The target is a DUF7684 domain-containing protein from an unclassified Oleiphilus.

Target sequence: MSLDLLCRYHNDAVYACFLPSFDQSIPTFDIGSQHFICFIGGDFRPISDGKLARLASDLLAQGACYFVCWGSDSERFHDLIEDMLLGDVARSAEEAIVMNSWHVYSDLSEALLFFLCHASPSSSYTEQSISRVAITLAQEDNSKIIQTFLSQPELYVD

Starting minibinder sequence: SLEEEIERLSEEVYEEIRRELPEAFDRLSEEEIRAIIRYRAHRYVEHRDRGIDLFGFNGDRYASESLSDAENIANFILHYLRNL

All structures and binding outcomes here are computed predictions, with no experimental measurements behind them.

The first variant carries the binder mutation Y39L, and predicted affinity decreases. Y39, on helix 3, lies against target L86, V89 and I97 and hydrogen-bonds to the backbone of target V98. Leucine still reaches this hydrophobic patch, at L85, L86 and I97, but has no hydroxyl to make that bond, which probably explains the loss. The starting design remains the current lead.

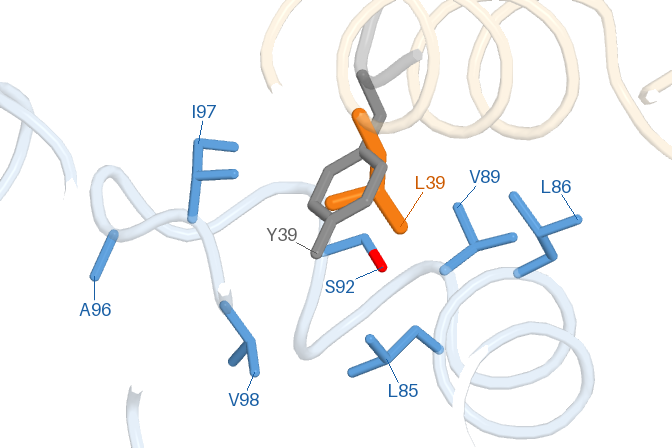
Y39L near target L85, L86, V89, I97 and V98, with the old side chain gray, the new one orange and target residues blue. Only one of the repeated predictions is pictured each time, with dashes for its possible hydrogen bonds; the discussion ignores those that don't recur across predictions.

Next, I36V, E46N, R61P and Y80P are combined, and computed binding goes down sharply. No reliable complex emerges, so the new contacts are unknown. Originally, binder I36 and Y80 meet target L86, E46 bonds to target S122 and S123, and R61 pairs with target D79. Proline could disrupt helix 5 at position 80, but no mutation can be singled out.

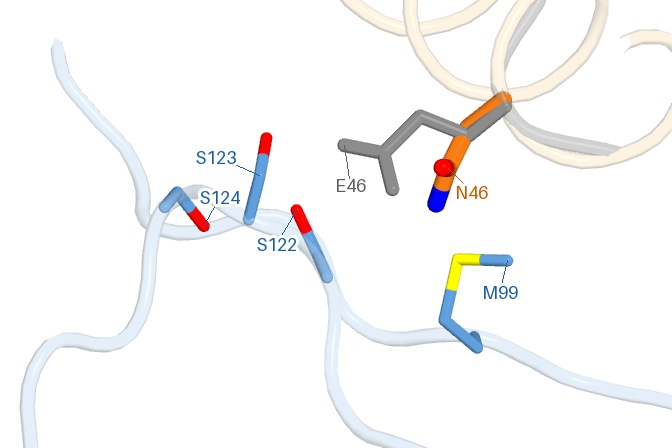
E46N laid onto the earlier design's pose, beside target M99, S122 and S123.

R61K alone is predicted to be harmless, though no improvement. In this binder loop, lysine gives up contact with target H78 and W102 but keeps the salt bridge to D79 and adds one to E75. A flexible positive side chain seems sufficient beside these acidic residues. The current lead keeps R61.

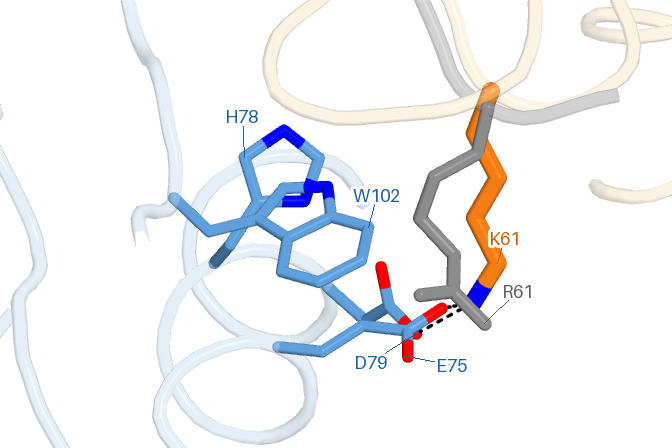
R61K with target E75, H78, D79 and W102.

Shortening a helix 3 side chain with E46D is expected to hurt. Glutamate hydrogen-bonds to target S122 and S123, including the S123 backbone. Aspartate holds on to S122 and touches target M99 but loses S123. Since the charge is unchanged, reach is the likely issue.

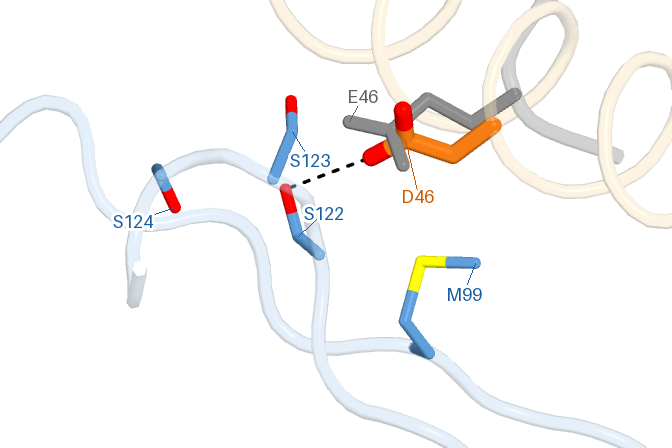
E46D beside target M99, S122 and S123.

At the same position, E46R is computed to be strongly unfavorable. The binder can no longer be placed with confidence. Arginine is larger, reverses the charge and cannot accept hydrogen bonds as a carboxylate does, so it plausibly suits the target's serine loop poorly.

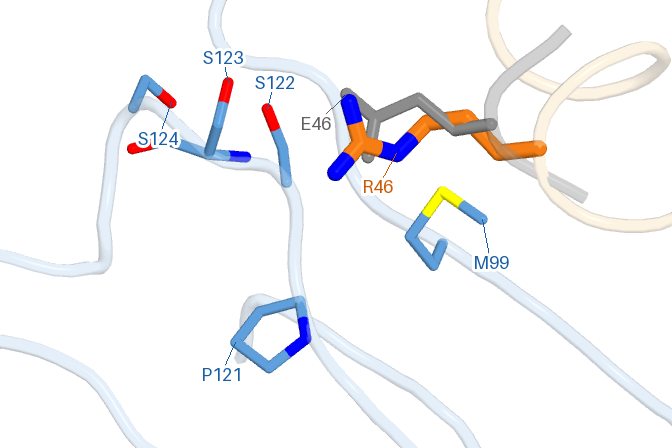
E46R near target M99, P121, S122 and S123.

On helix 5, Y80W leaves predicted affinity essentially unchanged. Tyrosine rests against target D83 and L86, and tryptophan keeps both contacts while extending to target G87. There appears to be room for a larger aromatic ring here, but little reward for it. The current lead retains Y80.

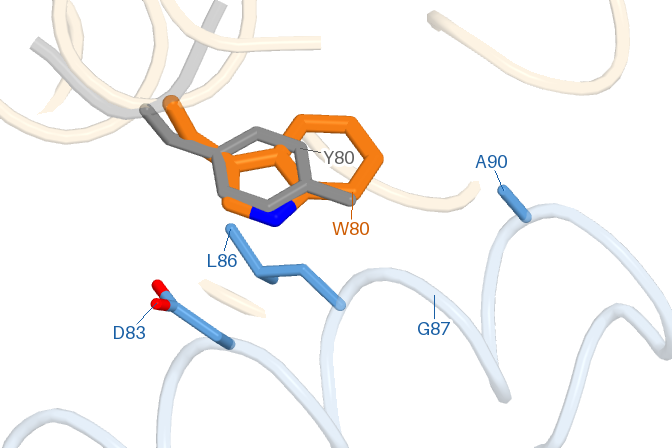
Y80W beside target D83, L86, G87 and A90.

With E32D, E46T, R61N and Y80F together, predicted affinity decreases greatly. The binding geometry is uncertain. The mutations alter binder residues that meet target A90, the serine loop, D79 and L86, respectively. Losing E46 is a reasonable suspect given the single mutations there, although the others may contribute.

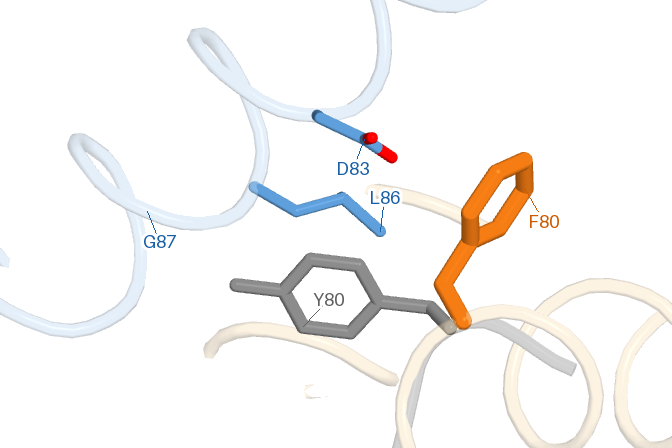
Y80F superimposed on the earlier design's pose, with target D83, L86 and G87.

A variant combining Y39E, R40I, R43K and G56R is predicted to be very harmful. It yields no trustworthy pose, leaving only the old contacts to reason from. Y39E would put a charge against the target's hydrophobic patch, and R40I would remove a salt bridge to target E82. Their effects cannot be separated from those of the other mutations.

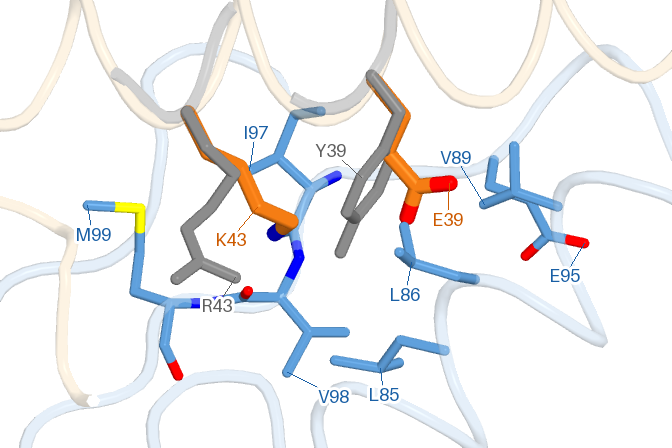
Y39E and R43K laid onto the earlier design's pose, near target L86, V89, I97, V98 and M99.

E32Y, Y39W, N58R and Y80M come next, and computed binding falls steeply. Again the complex is too uncertain to read. Tryptophan lacks the hydroxyl of binder Y39 and may fit poorly between target L86, V89 and I97, but this variant does not isolate that effect.

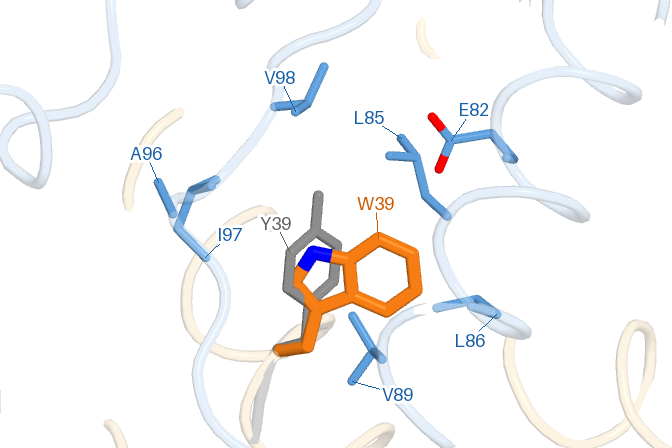
Y39W overlaid on the earlier design's pose, among target L86, V89, I97 and V98.

The binder loop mutation D60E is expected to help. Aspartate has no consistent target contact, and the longer glutamate only grazes target W102. Elsewhere, binder E46 gains contact with target M99 and binder N58 with target H103, while R61 loses some packing against target D79. These small shifts do not clearly explain the gain. The variant becomes the current lead.

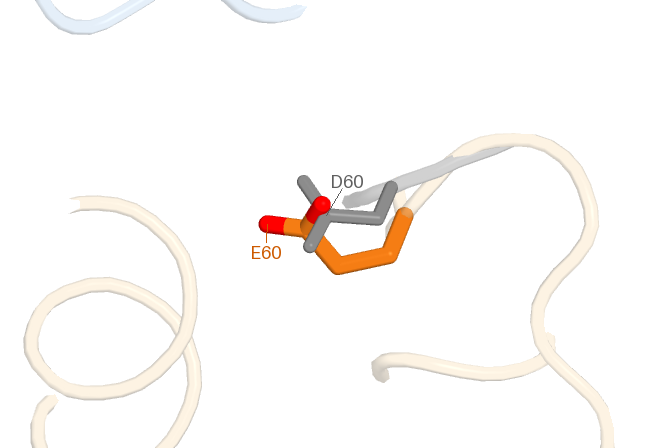
D60E, with no target residue close enough to be drawn.

Adding I36M, R38Y, R40W and Y80V to the current lead is computed to be highly unfavorable. The binder shifts on the target. W40 rests on target L85 and L86 but cannot form the salt bridge to E82, and M36 loses isoleucine's contacts with target L86 and A90. V80 retains only target L86, whereas tyrosine also meets D83 and the G87 backbone. New contacts, including binder Y38 against target A93, apparently do not compensate.

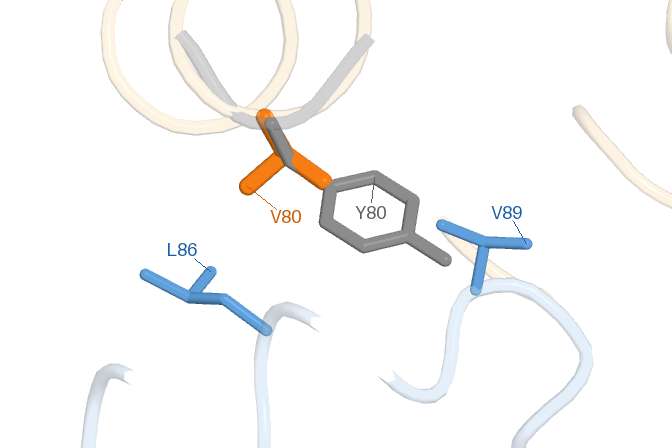
Y80V near target L86 and V89, with the old binder laid onto the new pose.

When F55R is introduced on helix 4, predicted affinity decreases. Phenylalanine makes no stable target contact, and arginine merely brushes target W102. Nearby, binder F57 and N58 lose their contacts with target Y105 and H103, so the cost may be indirect. The current lead is unchanged.

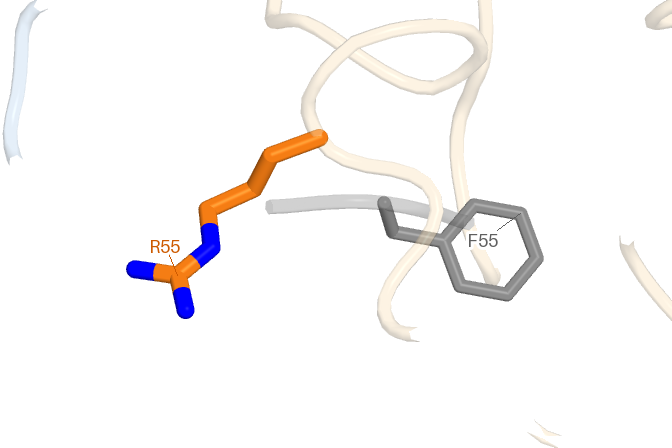
F55R with the old binder laid onto the new pose and no target residue near enough to draw.

F76Y adds a hydroxyl on helix 5, and computed binding goes up. The ring still sits against target E82 and L86, and the side chain now hydrogen-bonds to target D83 and the backbone of D79. The gain probably comes from reaching polar partners while preserving the ring's packing. The current lead now carries D60E and F76Y.

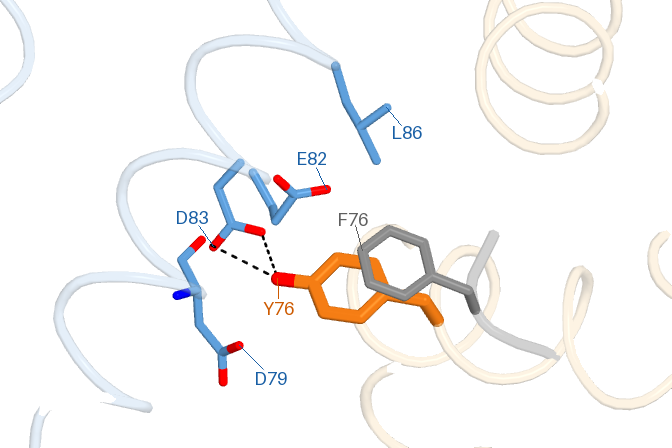
F76Y with target D79, E82, D83 and L86.

The combination of R40Y, R43K, N58E and R61P is expected to hurt considerably. Y40 replaces the salt bridge to target E82 with hydrogen bonds, E58 leaves target H103, and P61 loses the salt bridge to target D79 along with its other contacts. K43 preserves arginine's interactions. Removing positive charge opposite an acidic target helix is a plausible cause, though the individual costs are unknown.

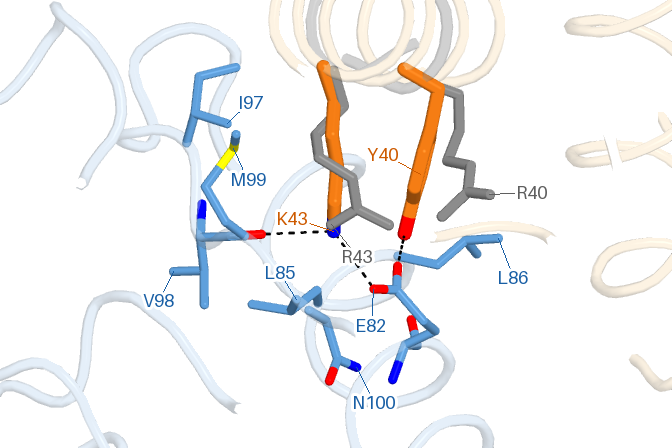
R43K and R40Y near target E82, L86, I97, V98 and M99.

Together, E32Q, R43K, F55R and G56S are predicted to be helpful. Q32 hydrogen-bonds to the backbone of target A90, a residue that glutamate only leans against. K43 keeps the salt bridge to target E82 and the contacts with I97, V98 and M99. On helix 4, previously unengaged positions join in: R55 lies against target Y105, and S56 bonds to the backbone of target W102. Binder Y39 also gains contacts, including the target A96 backbone, while a few others are lost.

No single mutation can take the credit. F55R is computed to be unfavorable alone, so either its effect depends on context or the others outweigh it. All four are carried into the current lead.

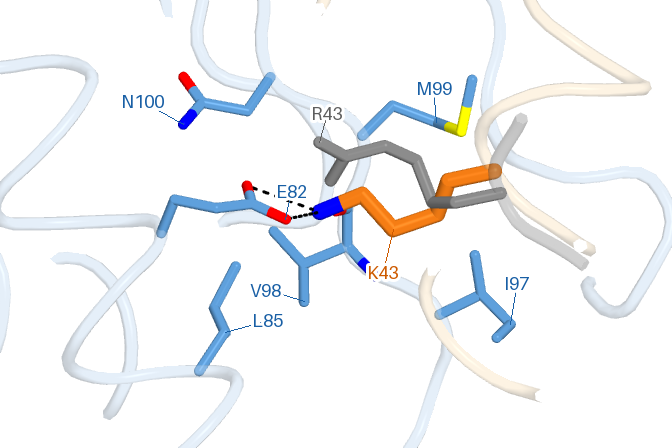
R43K with target E82, I97, V98 and M99.

With I36F on helix 3, predicted affinity decreases sharply. Isoleucine sits against target L86 and A90, whereas phenylalanine meets V89 and A90. Binder Y39 and R40 also lose touch with target L86, and Y39 loses its bond to target A96. The bulky ring seems to disturb its neighbors' fit, and the mutation is dropped.

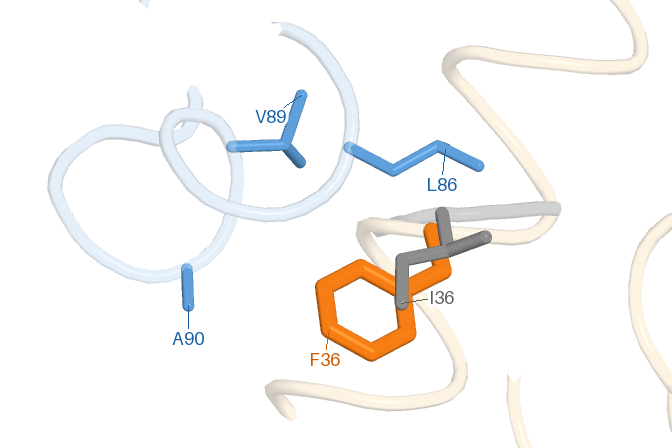
I36F beside target L86, V89 and A90.

The best design overall carries E32Q, R43K, F55R, G56S, D60E and F76Y. Its computed binding is far better than that of the starting design, and its interface is modelled with confidence.

Final minibinder sequence: SLEEEIERLSEEVYEEIRRELPEAFDRLSEEQIRAIIRYRAHKYVEHRDRGIDLRSFNGERYASESLSDAENIANYILHYLRNL

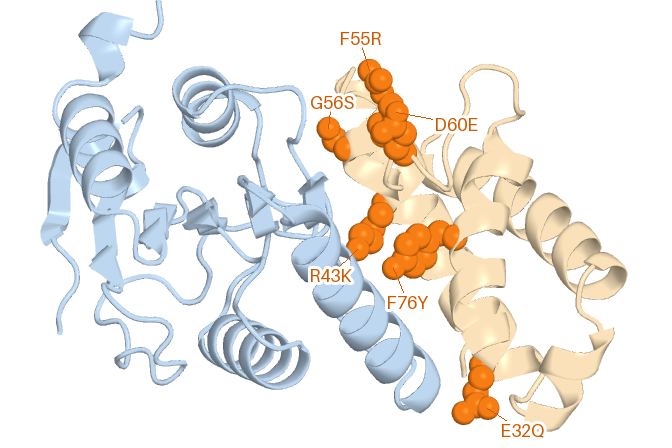
The whole final complex, with the target pale blue, the binder pale orange and the side chains that differ from the start as orange spheres.

Against this target, the predictions favor a binder whose helix 3 covers the hydrophobic patch around target L86, V89 and I97. Binder position 36 prefers isoleucine to a bulky phenylalanine, and position 39 suits tyrosine, which combines packing with hydrogen bonds to the target backbone. Further along, glutamate at position 46 appears to have the length and chemistry for target S122 and S123, while binder R50 bonds to the same loop.

Opposite the target's acidic helix, the models favor positive side chains: binder R40 and either lysine or arginine at 43 for target E82, and arginine or lysine at 61 for target D79. On helix 5, tyrosine at 76 adds a hydrogen bond to target D83, and position 80 accepts tyrosine or tryptophan against target L86. Binder Q32, R55, S56 and E60 extend the final interface to target A90, W102 and Y105, although of these only E60 is predicted to help as a single mutation.

The predictions argue against shortening binder E46 or reversing its charge, trading Y39 for leucine, and crowding position 36. Removing the positive charge at 40 or 61 and placing proline at the interface also look risky, though that evidence comes only from variants with several mutations.